A binder for this site faced a problem of mixed chemistry. On a largely helical surface, a run of acidic side chains lay beside aromatic and aliphatic ones, so a partner had to cover greasy surface without stranding charges away from water. The target was an RNA polymerase sigma-70 factor from Bacteroidota, and the binder was a 93-residue minibinder. The structures were all models, so every effect on binding described here is a prediction rather than a measurement.

Target sequence: MLINENIYHSLKVTFNEYYNSLCFFANSLINDQQAAEDIVEDMFLKLWEKEPDFSKHKNIKAALYIGVKNACLDYIKKRKNNRSQTNTLSYVLQQEQEDFILNEITRAEVLREAYAEMQKLPTECRKVMQLYYQHGLDHKLISAKLGVTVSTVKNQKARGLKILRKKLGTSFFYFLALVG

Starting design: SKEKEKEIKALKERIKRITRAARAARIVVRAEARGEEPDVDVDDPDLQEEMEAVEELAEELGAKTKEEYLEAVKQVRFDKVGETFKEIQEVKQ

Structure prediction before any mutation:
């Protein structure tokens, strides 16, 4: 009972830590948000069933991304006879390019790091940054939602970006490229 | 032990039902937010019963917005599947 509780806690922490980035990565391969979520959730259930003690993994991050990659490739192969998706799917299937896969993992991890640092921002700044970058609202909608001027929204976003630049270092440029 | 195997099979079937219900709840919430018909058979009485149980647990977590509901449903699935795996491990002893 106690051993099982510690294992469940570790797996739950890992699930919550990586869920969104793994879904982003999966979606970049298959372009289907619902299927990406299903793949990630099913992978964690398989890990839970077969090898629930993650403390024995030397590099759990790599194992998770490899697992999601393999599940996405299987999903793509299963959809092989869908003509409208063949060109994109053929590129991924034909190459299995380490460079392409590693680039998409890097993109997902940059977003995970950026959103983690975003949670640490001062409250007013954090709210603006999350609405703009995580929820996709423009400055006018954020202004209306928070009850502040558009100028205040822009100033708080600039403040948040300045803090993120210092925290993320080189990854900041990748973050901006991903979110624009 | 054949009784253990039967019990483990029933527990694995419970995992499948929890998974189907959580996925359906997510689909319904998203379809409702878009003003669309959900791509699940909401009139299936077995699915409806399991979805209602998932949704009740999500509400107990304090979900009030669509985003909070989606997060709560994800957590309910993870917790309930985890509880069921603990039961499977106990049966295997």
């Amino acid at each position: 009972m106690l051993i099982n509780e510690n294992i469940y806690h570790s797996l739950k922490v890992t699930f919550n830590e990586y869920y969104n980035s793994l879904c982003f990565f999966a979606n970049s391969l298959i372009n289907d948000q619902q299927a990406a979520e299903d793949i990630v959730e099913d992978m964690f259930l398989k890990l839970w069933e077969k090898e629930p003690d993650f403390s024995k993994h030397k590099n759990i991050k790599a194992a998770l991304y490899i697992g999601v990659k393999n599940a996405c490739l299987d999903y793509i192969k299963k959809r092989k006879n869908n003509r409208s998706q063949t060109n994109t799917l053929s590129y991924v299937l034909q190459q299995e390019q380490e460079d392409f896969i590693l680039n998409e993992i890097t993109r997902a991890e940059v977003l995970r790091e950026a959103y983690a640092e975003m949670q640490k921002l001062p409250t007013e700044c954090r709210k603006v940054m999350q609405l703009y970058y995580q929820h996709g609202l423009d400055h006018k909608l954020i202004s209306a939602k928070l009850g502040v001027t558009v100028s205040t929204v822009k100033n708080q976003k600039a403040r948040g970006l300045k803090i993120l630049r210092k925290k993320l270092g080189t990854s900041f440029f990748y973050f901006l490229a991903l979110v624009g | 032990s054949k009784e253990k195997e039967k019990e483990i099979k029933a527990l694995k079937e419970r995992i499948k039902r929890i998974t189907r219900a959580a996925r359906a709840a997510r689909i319904v919430v998203r379809a409702e937010a878009r003003g669309e018909e959900p791509d699940v058979d909401v009139d299936d009485p077995d699915l409806q019963e399991e979805m209602e149980a998932v949704e009740e647990l999500a509400e107990e977590l304090g979900a009030k917005t669509k985003e909070e509901y989606l997060e709560a449903v994800k957590q309910v699935r993870f917790d309930k599947v985890g509880e069921t795996f603990k039961e499977i491990q106990e049966v295997k002893q």

In the starting model, arginines on the binder's first helix faced the target's Glu37, Asp38, Glu41 and Asp42. Its third helix lay across the target's Phe15, Leu45 and Trp48. This design served as the first lead.

## Trial 1: position 79

With Asp79Pro in place, predicted binding was far weaker than for the current lead. Asp79, in the binder's third helix, had formed a salt bridge with the target's Lys12, and the variant could not be placed reliably. Proline lacks both the charge and a backbone amide hydrogen, so it may have cost the bridge and distorted the helix.

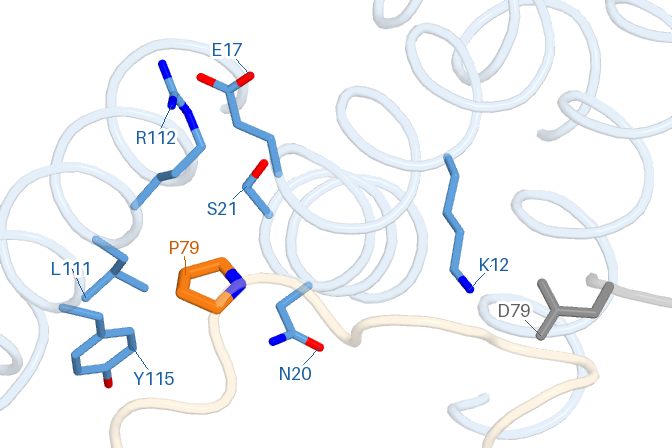
Asp79Pro laid onto the earlier pose near the target's Lys12 and Asn20, with the old side chain gray, the new one orange and target residues blue. Here and below, any dashes link polar atoms that lie close in one sampled model; the text counts only contacts that most of the models share.

## Trial 2: position 85

Introducing Phe85Glu was predicted to lower binding sharply. Phe85, further along the third helix, had rested against the target's Trp48 and Glu49. No dependable pose emerged, plausibly because a carboxylate covers an indole ring poorly and would repel Glu49.

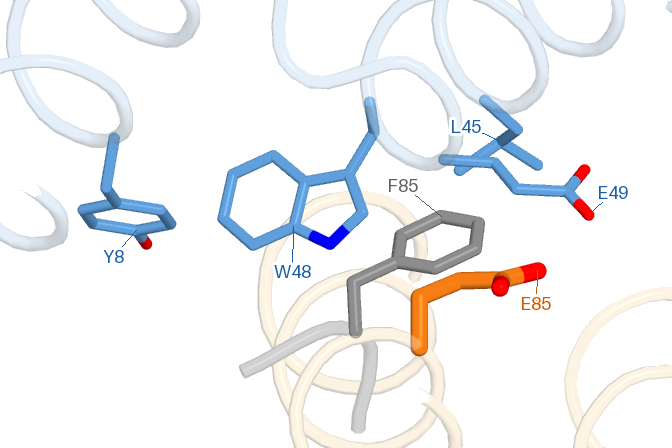
Phe85Glu beside the target's Leu45, Trp48 and Glu49.

## Trial 3: positions 26, 27, 74 and 85

The Arg26Leu + Ile27Ser + Lys74Phe + Phe85Tyr variant looked, in the models, like a far worse binder than the current lead. Arg26 had paired with the target's Glu37, Asp38 and Glu41, Ile27 had touched its Gln34, and Lys74 had lain against its Phe15 and Tyr19. The variant's placement was uncertain. Losing the arginine's charge was a reasonable suspect, but no replacement could be blamed individually.

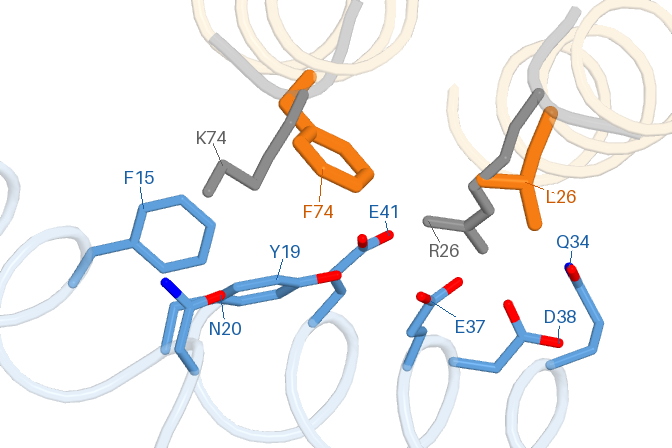
Lys74Phe and Arg26Leu laid onto the earlier pose, near the target's Phe15, Tyr19, Glu37, Asp38 and Glu41.

## Trial 4: position 16

With Lys16Glu in place, computed binding was stronger than for the current lead. Neither side chain at this first-helix position touched the target steadily. Elsewhere, the binder's Arg26 settled against the target's Gln34, and its Lys86 and Gln89 against the target's Ile3. The contacts offered no direct explanation for the gain. This variant became the current lead.

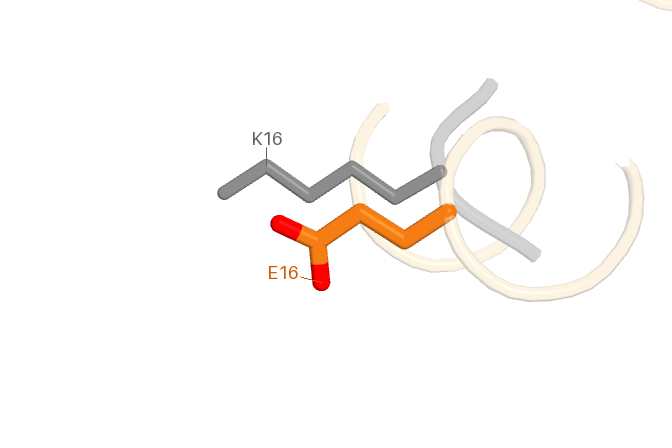
Lys16Glu on the binder, with no target residue near enough to draw.

## Trial 5: position 78

Introducing Phe78Leu lowered predicted binding greatly. Phe78, in the third helix, had nestled among the target's Tyr8, Leu11, Lys12, Phe15 and Trp48, whereas leucine reached only Lys12 and Phe15. The binder's Arg77 also left the target's Leu45. Hydrophobicity alone was apparently insufficient: the pocket seemed to need the reach and flat face of a ring.

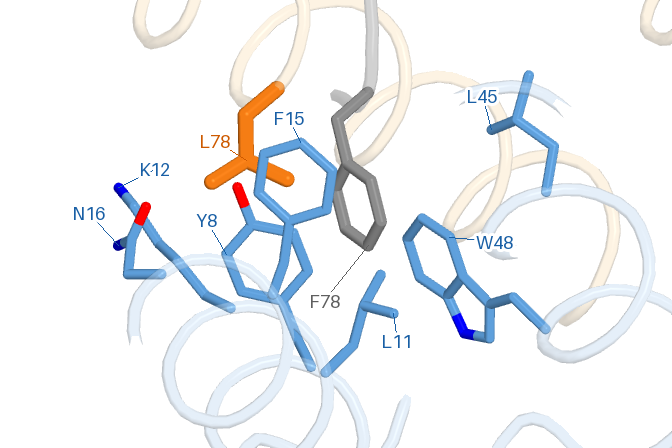
Phe78Leu among the target's Tyr8, Leu11, Lys12, Phe15 and Trp48.

## Trial 6: position 81

The Val81Leu variant was modelled as a much worse binder than the current lead. Valine had touched the target's Leu45, and leucine added Trp48. However, the binder's Arg77, one turn away, lost its hold on the target's Asp42 and Leu45. The longer side chain may have crowded its neighbour, a cost that new contacts elsewhere did not repay.

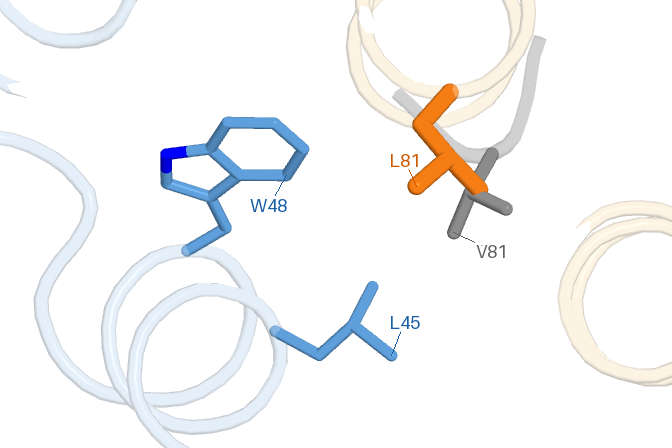
Val81Leu against the target's Leu45 and Trp48.

## Trial 7: positions 19, 50, 85 and 90

With Thr19Asn + Glu50Phe + Phe85Tyr + Glu90Lys in place, expected binding fell far below that of the current lead. Thr19 and Glu50, in the first and second helices, had made no lasting target contact. Phe85 had covered the target's Leu45, Trp48 and Glu49, and Glu90 had touched its Leu2. Without a trustworthy pose, the cause remained unassigned.

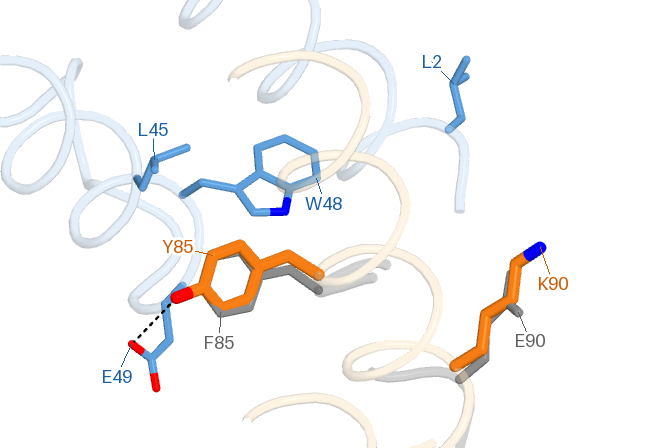
Phe85Tyr and Glu90Lys near the target's Leu2, Leu45, Trp48 and Glu49.

## Trial 8: position 30

Introducing Arg30Leu was predicted to lower binding steeply. Arg30, in the first helix, had formed a salt bridge with the target's Glu37, and the variant found no convincing placement. Leucine offers a carboxylate neither charge nor hydrogen bonds, which suggested that this ion pair helped anchor the helix.

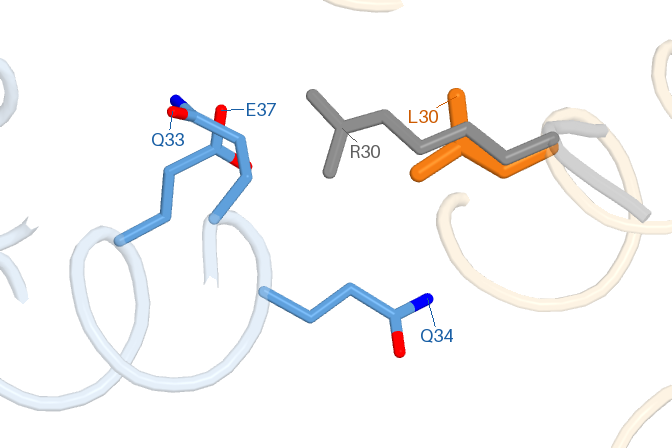
Arg30Leu near the target's Gln33, Gln34 and Glu37.

## Trial 9: position 85

The Phe85Lys variant looked like a worse binder than the current lead in the predictions. Lysine kept the phenylalanine's contacts with the target's Leu45 and Trp48 and formed a salt bridge with Glu49, while the binder's Lys86 and Gln89 slipped off the target's Ile3. The penalty was milder than glutamate's had been, consistent with a better charge match, but a flexible chain seemed a poor substitute for a ring.

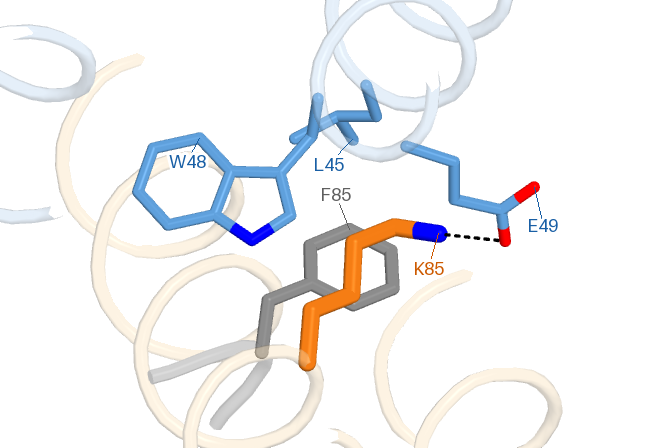
Phe85Lys beside the target's Leu45, Trp48 and Glu49.

## Trial 10: position 74

With Lys74Glu in place, modelled binding was much weaker than for the current lead. Lys74, in the third helix, had lain against the target's Phe15 and Tyr19, and the variant's pose was unreliable. Lysine's long chain and positive tip suit aromatic faces. Glutamate is shorter and may also have been repelled by the target's nearby Glu41.

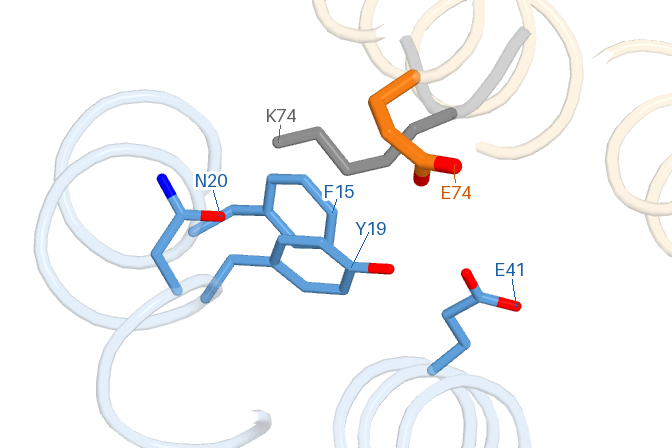
Lys74Glu near the target's Phe15, Tyr19, Asn20 and Glu41.

## Trial 11: positions 26, 27, 82 and 85

Introducing Arg26Phe + Ile27Tyr + Gly82Met + Phe85His reduced predicted binding drastically. Arg26 had engaged the target's acidic patch, Ile27 its Gln34 and Phe85 its Leu45, Trp48 and Glu49, while Gly82 had only grazed its Tyr8 and Trp48. No reliable complex emerged. As in trial 3, Arg26 had lost its charge, but the accompanying replacements prevented a separate verdict.

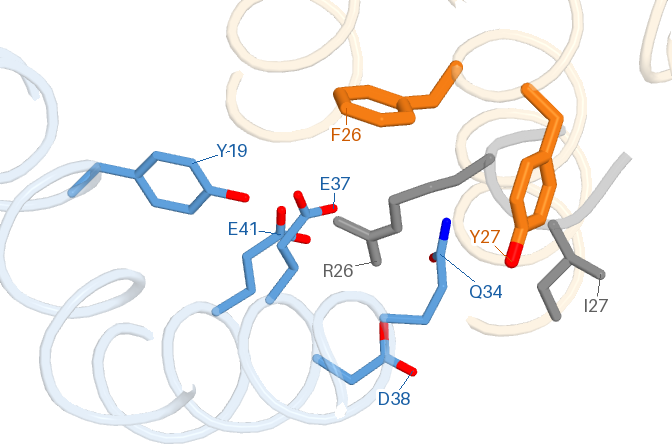
Arg26Phe and Ile27Tyr facing the target's Gln34, Glu37, Asp38 and Glu41.

## Trial 12: position 23

The Arg23His variant was computed to be a far worse binder than the current lead. Arg23, in the first helix, had formed salt bridges with the target's Asp38 and Asp42, whereas histidine managed only a hydrogen bond to Asp38. Being shorter and mostly neutral, it probably could not serve both carboxylates.

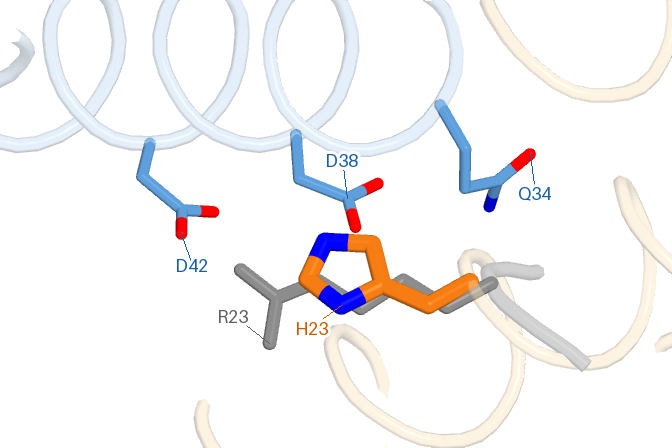
Arg23His near the target's Gln34, Asp38 and Asp42.

## Trial 13: position 77

With Arg77Trp in place, predicted binding was stronger than for the current lead. Arg77 had paired with the target's Glu41 and Asp42 and touched Leu45. Tryptophan gave up those salt bridges and lay against Phe15, Glu41 and Leu45. Meanwhile, the binder's Arg23 picked up the target's Glu41, and its Val81 reached Trp48. At this border between acidic and greasy surface, a broad ring seemed worth more than a charge, perhaps because Arg23 could attend to the acids. The variant became the current lead, retaining Glu16.

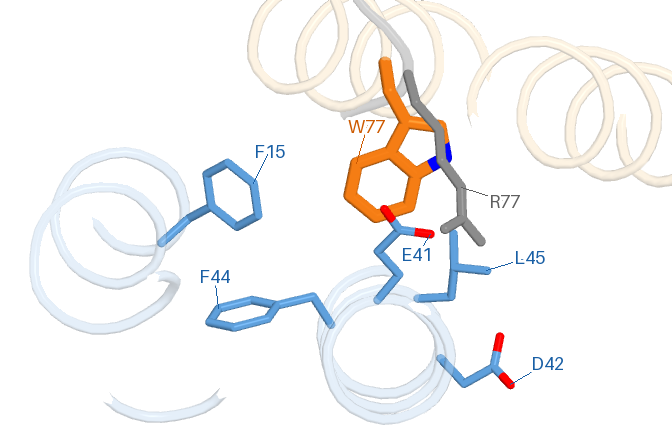
Arg77Trp among the target's Phe15, Glu41, Asp42 and Leu45.

## Trial 14: position 85

Introducing Phe85Tyr left predicted binding intact, and the lead was unchanged. Tyrosine rested on the target's Trp48 and Glu49 just as phenylalanine had, suggesting that the shared ring was what mattered. It was therefore unlikely to explain trials 3 and 7 by itself.

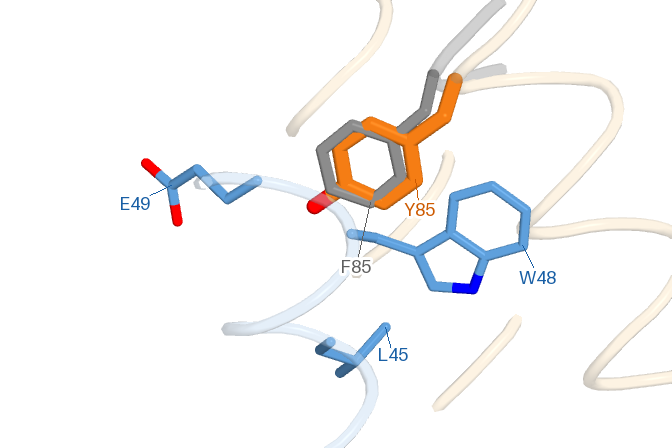
Phe85Tyr beside the target's Leu45, Trp48 and Glu49.

## Trial 15: position 92

The Lys92Glu variant looked neither better nor worse than the current lead in predicted binding, and was not adopted. Neither residue at this position, near the binder's C-terminus, held a persistent target contact, which probably explained the tolerance for charge reversal. The binder's Ile27 left the target's Gln34 without evident cost.

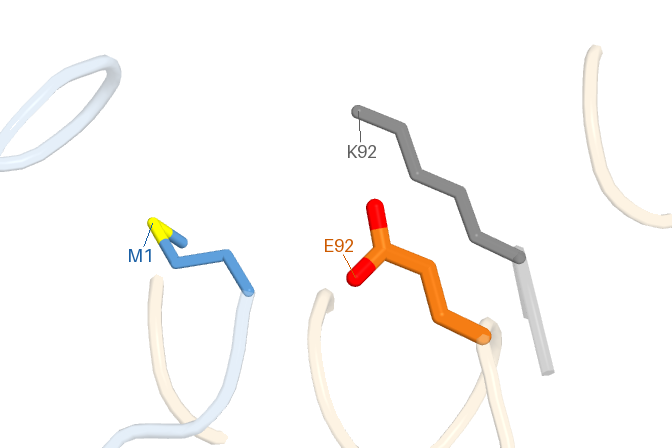
Lys92Glu near the target's Met1.

## Trial 16: positions 74, 77, 81 and 85

With Lys74Ile + Trp77Tyr + Val81Ile + Phe85Tyr in place, expected binding was far weaker than for the current lead. Ile74 kept the target's Tyr19 but lost Phe15, and Tyr77 kept Glu41 but lost Phe15 and Leu45. Ile81 touched the same residues as valine, Tyr85 left the target's Glu49, and the binder's Gln75 lost its hydrogen bond to the target's Asn16. Uncovering Phe15 may have been costly, although individual shares could not be separated.

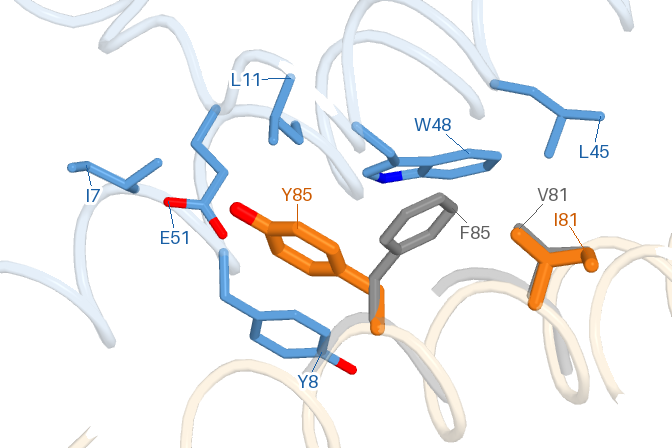
Phe85Tyr and Val81Ile near the target's Leu45 and Trp48, with the old binder laid onto the new pose.

## Trial 17: positions 68, 82, 85 and 92

Introducing Glu68Asp + Gly82Met + Phe85Tyr + Lys92Glu raised predicted binding. Where glycine had scarcely reached the target, Met82 lay against its Tyr8, Leu11 and Trp48. Tyr85 stayed on Trp48 and hydrogen-bonded to the backbone of the target's Leu45. Asp68 and Glu92, whose predecessors had no steady contacts, brushed the target's His135 and Met1 respectively, and the binder's Thr65 gained contacts with the target's His135 and Leu137.

Filling a hydrophobic gap with methionine was an attractive explanation, since Phe85Tyr and Lys92Glu had each been neutral alone. However, Gly82Met was never isolated and had also appeared in trial 11, so the credit belonged to the set. All four replacements passed into the current lead.

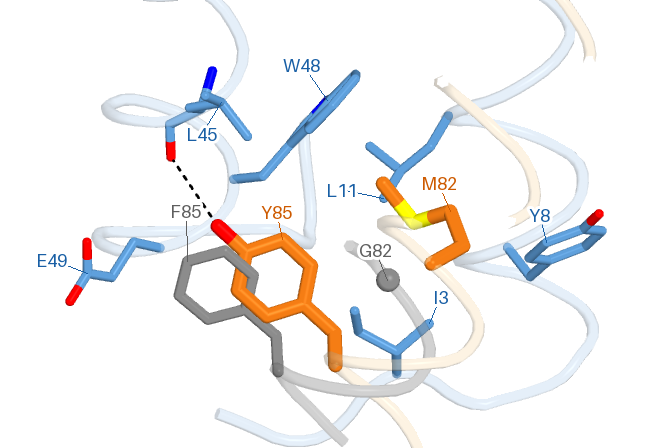
Phe85Tyr and Gly82Met among the target's Tyr8, Leu11, Leu45 and Trp48.

## Trial 18: position 92

The Glu92Pro variant was modelled as neither a better nor a worse binder than the current lead, which stayed in place. A faint contact with the target's Met1 disappeared, and the binder's Lys86 regained the target's Ile3. Unlike position 79, this position probably lay too near the helix end for proline to disturb much.

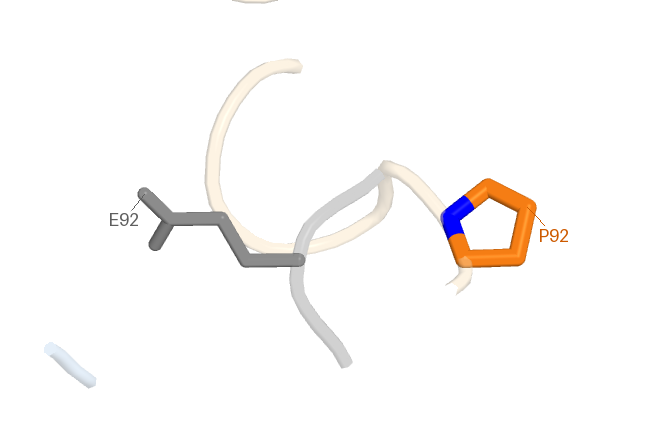
Glu92Pro with the old binder laid onto the new pose, and no target residue near enough to draw.

## What the target wants from a binder

The best design came from trial 17 and carried Lys16Glu + Glu68Asp + Arg77Trp + Gly82Met + Phe85Tyr + Lys92Glu. It was predicted to bind far better than the starting design, through a confidently modelled interface.

Final design: SKEKEKEIKALKERIERITRAARAARIVVRAEARGEEPDVDVDDPDLQEEMEAVEELAEELGAKTKEDYLEAVKQVWFDKVMETYKEIQEVEQ

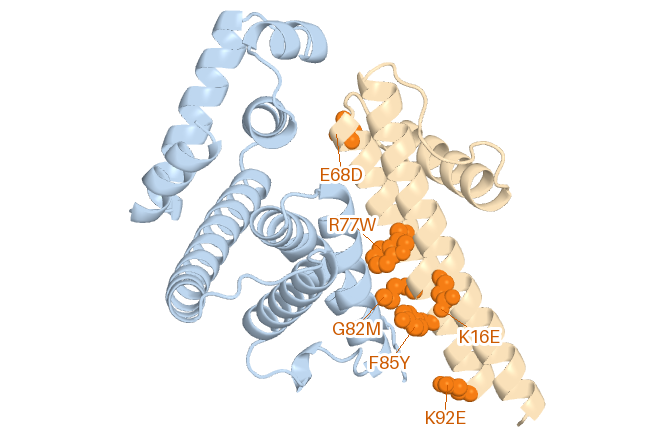
The whole final complex, with the target pale blue, the binder pale orange and side chains that differ from the start as orange spheres.

The predictions favored a division of labour between two binder helices. On the first, they favored arginines at positions 23, 26 and 30, facing the target's Glu37, Asp38, Glu41 and Asp42, although position 26 was only tested in combinations. On the third, they favored close-fitting nonpolar side chains over the target's Tyr8, Leu11, Phe15, Leu45 and Trp48: tryptophan at 77, phenylalanine at 78, a compact valine at 81, phenylalanine or tyrosine at 85 and, less certainly, methionine at 82. At the rim, they favored keeping the binder's Lys74 against the target's aromatic rings and its Asp79 beside the target's Lys12. Position 92 tolerated varied chemistry, while the preference for glutamate at 16 remained unexplained.

The models argued against removing positive charge opposite the acidic patch, placing acids at 74 or 85, shrinking the ring at 78, enlarging 81 to leucine, or putting proline in the middle of the third helix.